An antibody Fv against methylated-DNA--[protein]-cysteine S-methyltransferase

An arginine on one of the target's helices is the landmark of this site, lying among other basic residues and a few aliphatic ones, with loops nearby. The target is the DNA repair protein methylated-DNA--[protein]-cysteine S-methyltransferase, or possibly one domain of it. All structures and binding outcomes here come from computational prediction, and none from an assay.

Target: MNLKGTKFQIKVWNYLKKIPKGEIRTYLQVAKAIGKPKAHRAVANAIGKNPYAPKIPCHRVIRSDGGLGGYSGRGGIKTKLRLLRSEKVNI

Starting Fv: VH: QVHLQQSGAELLRPGTSVKMSCKASGYSFDIATLGWTKQRPGHGLEWIGDILLLLDDVNYNEKFKGKATLTADKSSSTAYMQFSSLTSEDSAIYYCARKEYSLDSDRYKDYWGQGTSVTVSS VL: DIILTQDELSNPVTSGESVSISCRSSKSLLSSNGNNRLNWFLQRPGQSPQLLIYLASNRASGVSDRFSGSGSGTDFTLEISRVKAEDVGVYYCQQYRSFPWTFGGGTKLEIK

Backbone model:
Amino acid sequence: MNLKGTKFQIKVWNYLKKIPKGEIRTYLQVAKAIGKPKAHRAVANAIGKNPYAPKIPCHRVIRSDGGLGGYSGRGGIKTKLRLLRSEKVNI
Amino acid sequence: QVHLQQSGAELLRPGTSVKMSCKASGYSFDIATLGWTKQRPGHGLEWIGDILLLLDDVNYNEKFKGKATLTADKSSSTAYMQFSSLTSEDSAIYYCARKEYSLDSDRYKDYWGQGTSVTVSS
Amino acid sequence: DIILTQDELSNPVTSGESVSISCRSSKSLLSSNGNNRLNWFLQRPGQSPQLLIYLASNRASGVSDRFSGSGSGTDFTLEISRVKAEDVGVYYCQQYRSFPWTFGGGTKLEIK
Repeated sequence: MNLKGTKFQIKVWNYLKKIPKGEIRTYLQVAKAIGKPKAHRAVANAIGKNPYAPKIPCHRVIRSDGGLGGYSGRGGIKTKLRLLRSEKVNI
Repeated sequence: QVHLQQSGAELLRPGTSVKMSCKASGYSFDIATLGWTKQRPGHGLEWIGDILLLLDDVNYNEKFKGKATLTADKSSSTAYMQFSSLTSEDSAIYYCARKEYSLDSDRYKDYWGQGTSVTVSS
Repeated sequence: DIILTQDELSNPVTSGESVSISCRSSKSLLSSNGNNRLNWFLQRPGQSPQLLIYLASNRASGVSDRFSGSGSGTDFTLEISRVKAEDVGVYYCQQYRSFPWTFGGGTKLEIK
């Protein structure tokens, strides 16, 4: 699957593909994982612009305080909640 | 502010069924789960299951599969739990609880009904 | 199923003192995002449970800052400072890391 986006976006999205079903990450964890620990807002923006949801599982990224955050995929936050619940995640 | 009003106390015979209700008043019903918890005197709390109201998606504790049935009616903002084949071990207080899902990082709201007392007597 | 063990308090607590309530889990409650999936509830006599702490350390809305939660993995503590008469009841920990969600057996707080 050839991803179209900026170099930074593609780095973020490639990491998201590695998050297993039933697991979640925080935006800060994603930033650290791609070697950009001070870029968590830019990571959130890249995640929000993911045009490949849910195949690239941006729904598996939430806020560090337990808040859901947004979801760029079809159906918005309701779809994020549905996907997380089907994966047996309780936030 | 959300308020959960549960149906009244039940006195029932073994082998029968009971259906309890939990009516929500307040705002959004859609982005929440309604969970049900059993409390027997001296036995603490036991999670039965929950229902995601938006999707009618139910998760059950394995111990209660086939025993409990969780449903909801969005038009009346009411969740239901039905217990079948009642025994004396089903005598308990049953609570419904609402968990709201928040986009906001600083709030986590968990509301509990007043409980429904069920007594099963021979 | 994850088993949560809560110890009994050996003695009633003097009003104004601090108390610690423990909860030990048979499996780690730490999820992959770094959050511990543990709640603390208080059930006062004759009342329904009230959420005090979520994600092991976060106070729920409207809960006094006299309550604090700590711990990670398998060992958790609820601390109550300046204990008041209104704090009497049974304290439960609850895990929501793995199905089925389970509660500890409860810890009764009494004031002498």

Numbering is sequential along each chain. Binder residues are marked VH or VL, and unmarked residues belong to the target. Each mutant is built from the current lead and compared with it, beginning with the starting Fv.

1. VL S32→K is paired with VL N58→Q. The CDR-L1 serine lies against E23 and hydrogen-bonds to R25, Q29 and the I24 backbone, while the CDR-L2 asparagine only grazes D65. For this mutant, the predicted affinity declines. The Fv cannot be placed reliably on the target. A long cation may be unwelcome beside R25, although either substitution could be responsible.

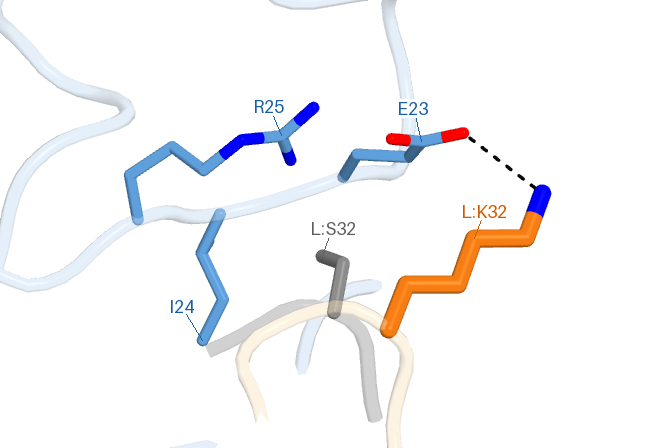
VL S32→K beside target E23, I24 and R25, with the old side chain gray, the new one orange and the target blue. Each close-up shows one of several predicted models, with close polar atoms joined by dashes; the text goes by what most predictions agree on, which may be fewer bonds.

2. VH L54→F and VH Y101→T replace a CDR-H2 leucine resting against K78 and a CDR-H3 tyrosine resting against I91. The computed effect on binding is detrimental. The binding geometry becomes uncertain, perhaps through added bulk at K78 or the loss of aromatic surface at I91.

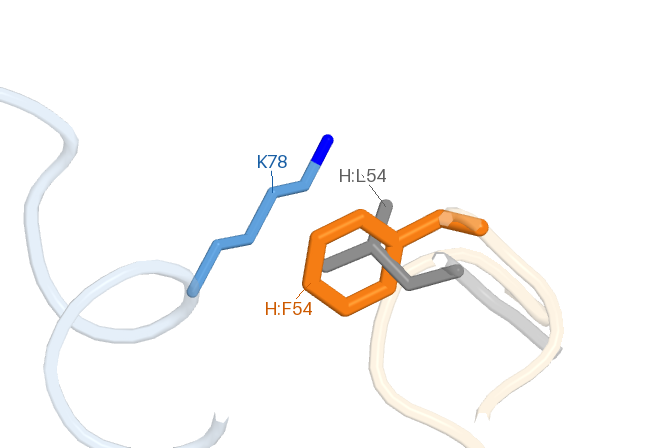
VH L54→F with target K78.

3. VH D50→A accompanies VH L103→E. The CDR-H2 aspartate forms a salt bridge with R85, and the CDR-H3 leucine contacts I77. Together they are predicted to strengthen binding greatly, and the mutant becomes the current lead. The alanine makes no lasting contact, whereas the glutamate keeps I77, lies along G69 and G70, and bonds backbone to backbone with G69. Elsewhere, VH I31 now meets K78 and VL F99 meets N90, though some other contacts lapse. A closer fit to the glycine loop may explain the gain, but neither substitution is tested alone.

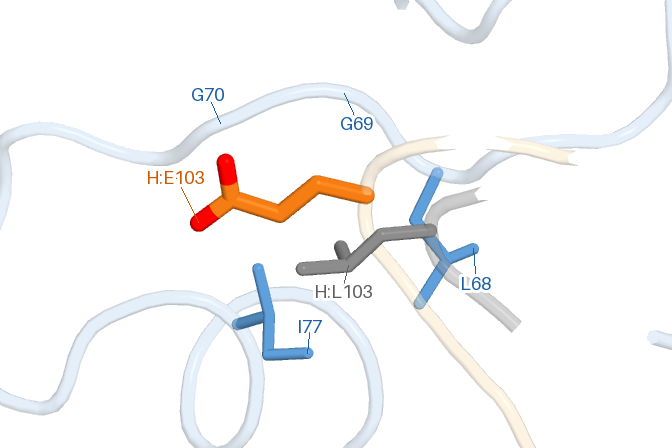
VH L103→E with target L68, G69, G70 and I77.

4. VH I31→T alters the CDR-H1 residue now touching K78. With this substitution, modelled binding comes out much weaker than for the current lead. No dependable complex emerges. Threonine keeps the β-branch but is smaller and polar, which suggests that the aliphatic stem of K78 needs a hydrophobic partner here.

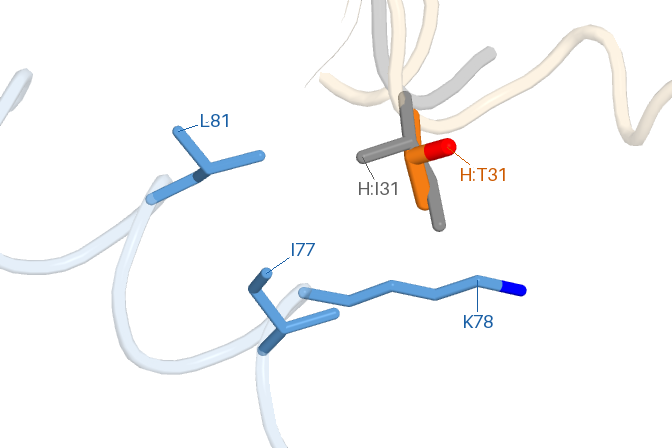
VH I31→T with target I77, K78 and L81.

5. VL F99→A and VL W101→F change CDR-L3, where the phenylalanine lies against N90 and the tryptophan hydrogen-bonds to it. If tested, this mutant should come out far behind the current lead. Its placement is unresolved. Losing a ring at one position and the indole NH at the other plausibly leaves N90 poorly held, though the two effects cannot be separated.

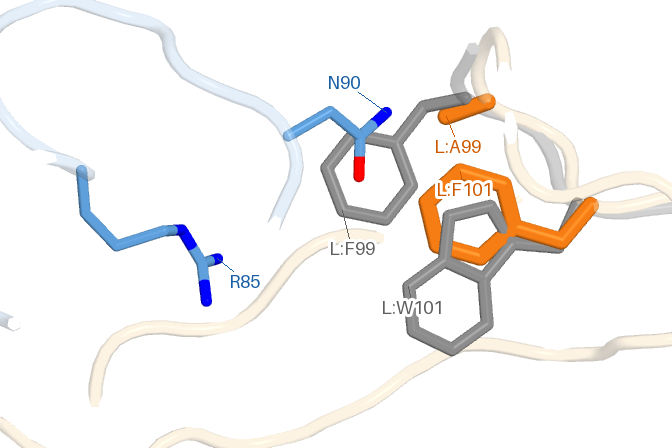
VL F99→A and VL W101→F, laid onto the earlier design's pose, with target R85 and N90.

6. VH L55→V is combined with VL R37→H. The CDR-H2 leucine contacts R82, and the CDR-L1 arginine hydrogen-bonds to the N90 backbone. Following these substitutions, the target is expected to be bound far worse than by the current lead. The prediction settles on no clear orientation. Both replacements are shorter, and either may fail to reach its partner.

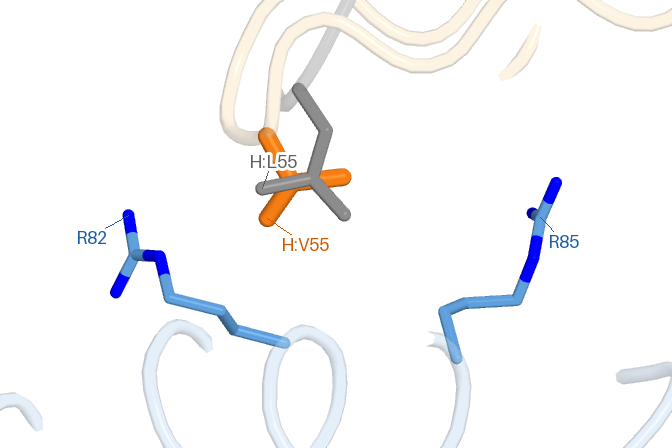
VH L55→V, laid onto the earlier design's pose, with target R82 and R85.

7. VL N33→D changes a CDR-L1 residue that lies along I24, R25 and T26 and makes backbone hydrogen bonds with I24 and Q29. For this mutant, the predicted affinity improves greatly, and it becomes the current lead. The aspartate retains I24 and R25 but releases T26 and Q29. VL S32 regains a bond to Q29 that lapsed in mutant 3, VH K99 bonds to the I91 backbone, and VH L54 reaches L81. A compact acid probably suits the vicinity of R25, although no salt bridge appears.

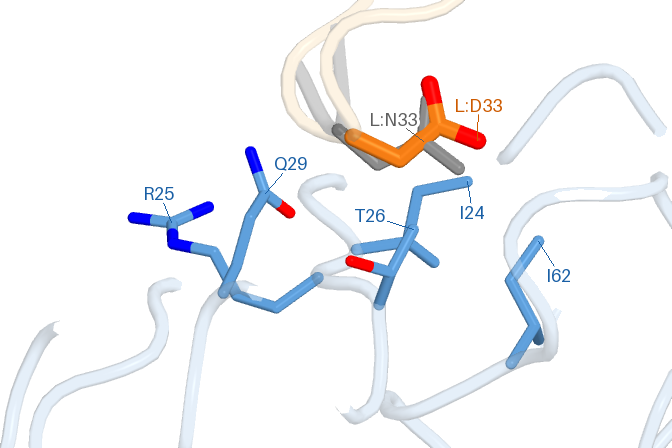
VL N33→D with target I24, R25, T26, Q29 and I62.

8. VL S32→T is made together with the reversion VL D33→N. The serine engages E23, I24 and Q29, and the aspartate I24 and R25. The predicted effect on binding is strongly detrimental. Threonine lacks the Q29 bond, asparagine resumes its earlier contacts, and VH K99 lets go of I91. Given mutant 7, the reversion could account for the loss, so the cost of threonine is unknown.

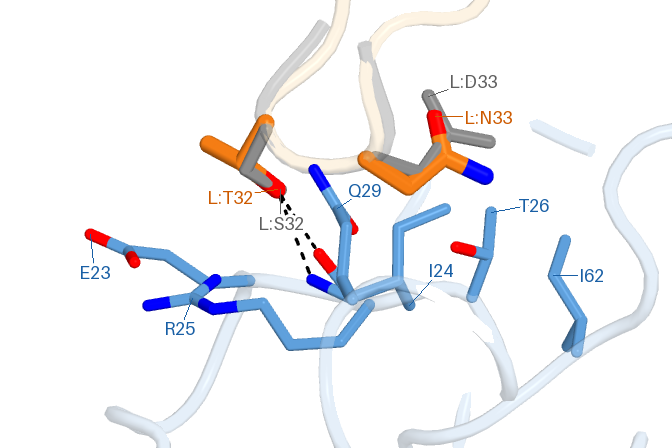
VL D33→N and VL S32→T with target E23, I24, R25, T26, Q29 and I62.

9. VL S32→N alone replaces the serine that touches E23 and bonds to I24 and Q29. The substitution weakens modelled binding to the target. Asparagine preserves those contacts, but the neighbouring VL D33 loses its backbone bond with I24. The larger side chain may shift CDR-L1 out of register.

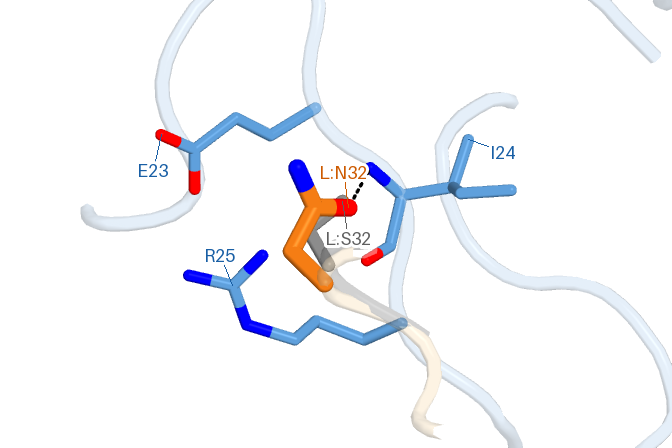
VL S32→N with target E23, I24 and R25.

10. VL R37→K exchanges the arginine bonded to the N90 backbone for another cation. With lysine, predicted binding comes out weaker than for the current lead. The new side chain merely brushes I24, and both the N90 bond and that of VH K99 to I91 disappear. The reach and geometry of the guanidinium seem to matter beyond its charge, in keeping with the histidine of mutant 6.

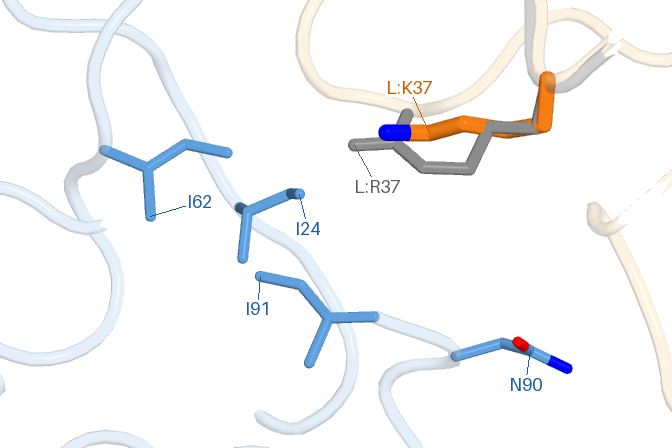
VL R37→K with target I24, I62, N90 and I91.

11. VL D33→E adds a methylene to the acid lying against I24 and R25. If tested, it should come out far behind the current lead. Glutamate adopts the contacts of the original asparagine, including T26 and Q29, and the gains made elsewhere in mutant 7 vanish. This position apparently needs both negative charge and a short side chain.

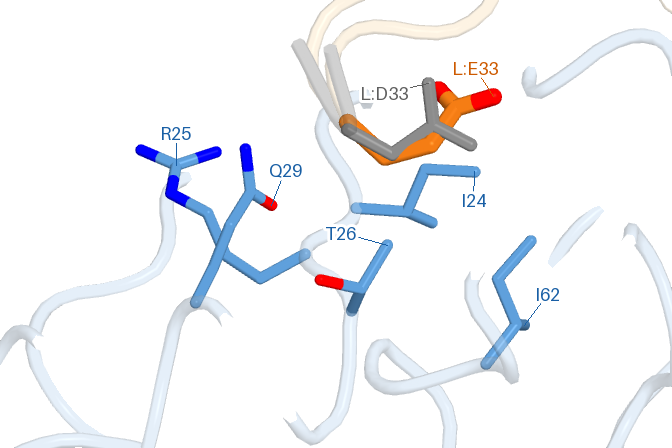
VL D33→E with target I24, R25, T26, Q29 and I62.

12. VH D57→H is paired with VL Y96→T. The CDR-H2 aspartate is salt-bridged to R85, while the CDR-L3 tyrosine has only marginal contact with N90. Following these substitutions, the target is predicted to be bound far worse than by the current lead. No trustworthy pose remains. The lost charge pair is a likely cause, but the tyrosine may also support its own loop.

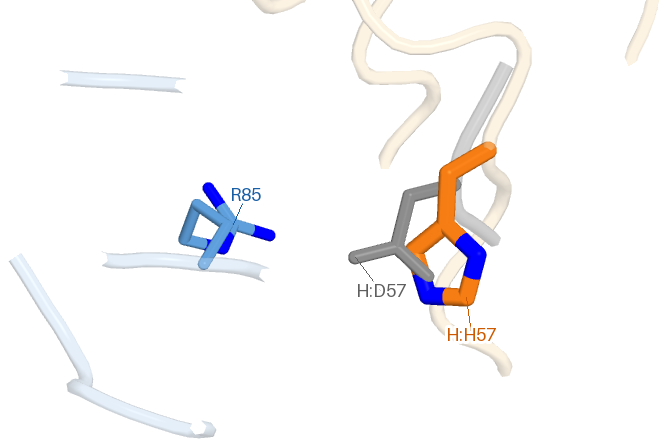
VH D57→H, laid onto the earlier design's pose, with target R85.

13. VL S32→L and VL S98→L replace the serine at E23, I24 and Q29 and a CDR-L3 serine that skims N90. For this mutant, the computed affinity declines sharply. The arrangement of the complex is left in doubt. Leucine is bulkier and has no hydroxyl to offer the I24 backbone. This fits the other results at VL position 32, though the second leucine may contribute.

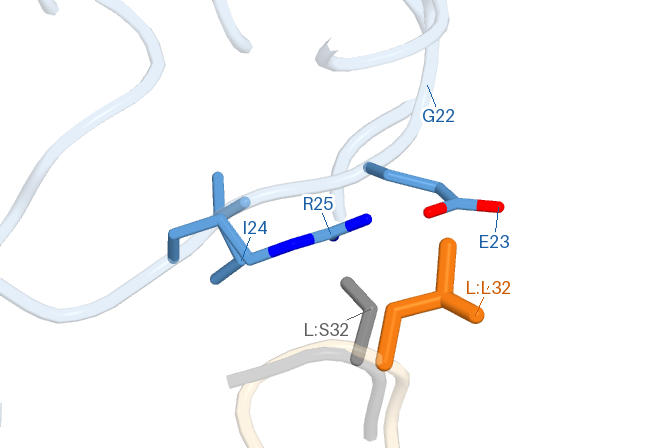
VL S32→L, laid onto the earlier design's pose, with target G22, E23, I24 and R25.

14. VH T33→E replaces a CDR-H1 threonine that hydrogen-bonds to R85. The predicted effect on binding is favorable, and the mutant becomes the current lead. Glutamate forms a salt bridge with R85, joining VH D57. Nearby, VH I31 gains I77 and VH L55 takes over K78 and L81 from VH L54, while VH D30 loses a salt bridge with K78. Turning a neutral hydrogen bond into a charge pair probably underlies the improvement.

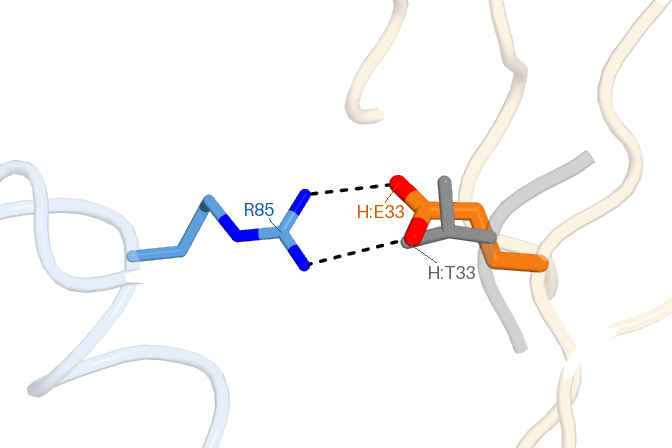
VH T33→E with target R85.

15. VL R97→L alters a CDR-L3 residue whose backbone hydrogen-bonds to N90. The substitution leaves predicted binding essentially unchanged, and it is not carried forward. Leucine keeps the bond, presumably because a main-chain interaction asks little of the side chain.

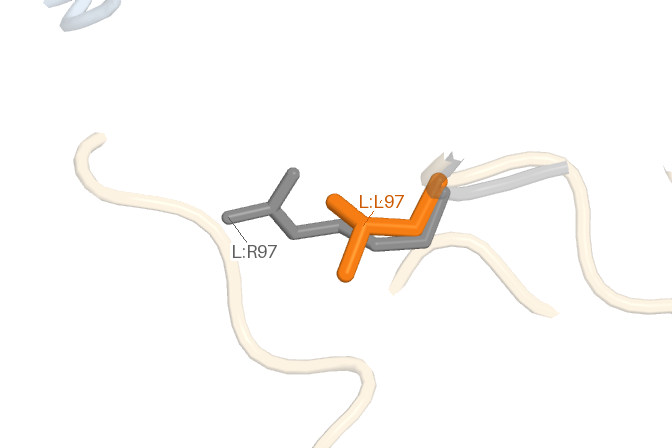
VL R97→L, with no target residue close enough to be drawn.

16. VH L54→D and VH L55→F change adjacent CDR-H2 leucines. The first now hardly reaches K78 and R82, and the second lies against K78, L81 and R82. With both substitutions, modelled binding comes out about equal to that of the current lead, which is retained. The aspartate forms a salt bridge with K78 and VH D57 gains one with R82, while the phenylalanine keeps K78 and R82 but loses L81. Gains and losses may cancel, or the new charge pairs may be too exposed to add much.

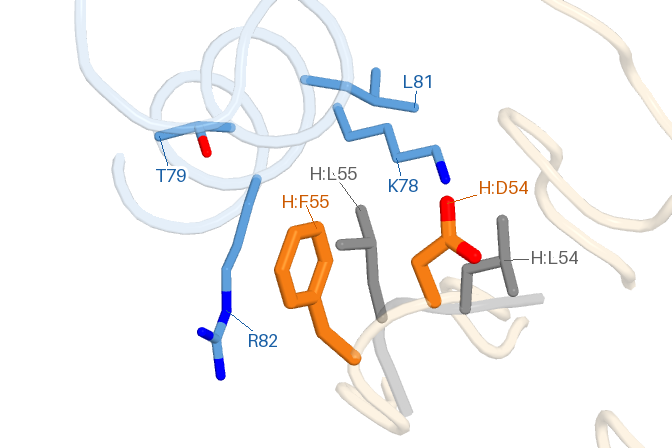
VH L54→D and VH L55→F with target K78, T79, L81 and R82.

17. VH D106→A removes a CDR-H3 acid in glancing contact with D65. If tested, it should come out level with the current lead, which therefore stands. Alanine only grazes R63 and D65, so the position appears peripheral.

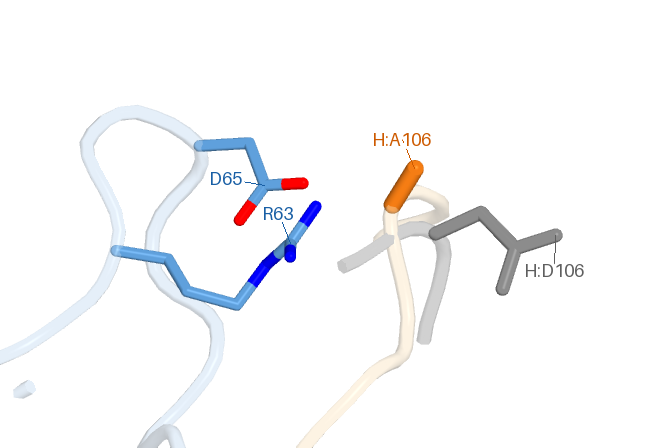
VH D106→A with target R63 and D65.

The best design overall is mutant 14, which carries VH T33→E, VH D50→A, VH L103→E and VL N33→D. It is predicted to bind far better than the starting Fv, and its interface is modelled with confidence.

Final Fv: VH: QVHLQQSGAELLRPGTSVKMSCKASGYSFDIAELGWTKQRPGHGLEWIGAILLLLDDVNYNEKFKGKATLTADKSSSTAYMQFSSLTSEDSAIYYCARKEYSEDSDRYKDYWGQGTSVTVSS VL: DIILTQDELSNPVTSGESVSISCRSSKSLLSSDGNNRLNWFLQRPGQSPQLLIYLASNRASGVSDRFSGSGSGTDFTLEISRVKAEDVGVYYCQQYRSFPWTFGGGTKLEIK

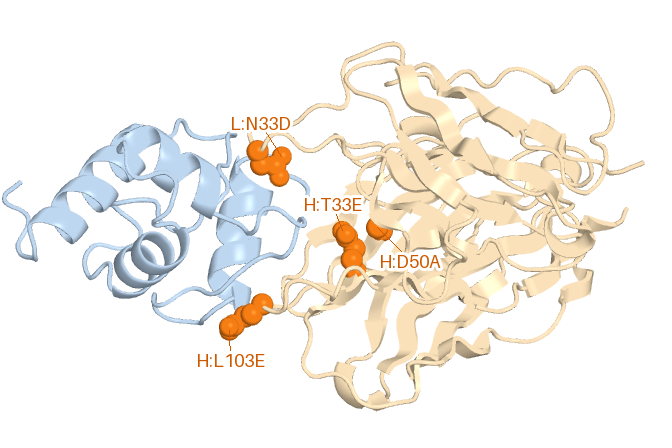
The whole final complex, with the target pale blue, the binder pale orange and the side chains that differ from the start as orange spheres.

On the target's basic helix, the predictions favor acids at VH 33 and VH 57 to pair with R85, and hydrophobic side chains at VH 31 and VH 55 to cover I77, K78, L81 and R82. Along the glycine loop they favor glutamate at VH 103 with alanine at VH 50, a combination supported only as a pair. At the E23–R25 loop they favor serine at VL 32 and aspartate at VL 33. Near N90 they favor arginine at VL 37 and, on joint evidence, the aromatics VL F99 and VL W101.

The predictions argue against enlarging VL 32, lengthening or neutralizing VL D33, making VH 31 small and polar, or trading VL R37 for lysine. VL 97 and VH 106 appear tolerant, and further salt bridges to K78 and R82 bring no net predicted gain in the mutant that forms them.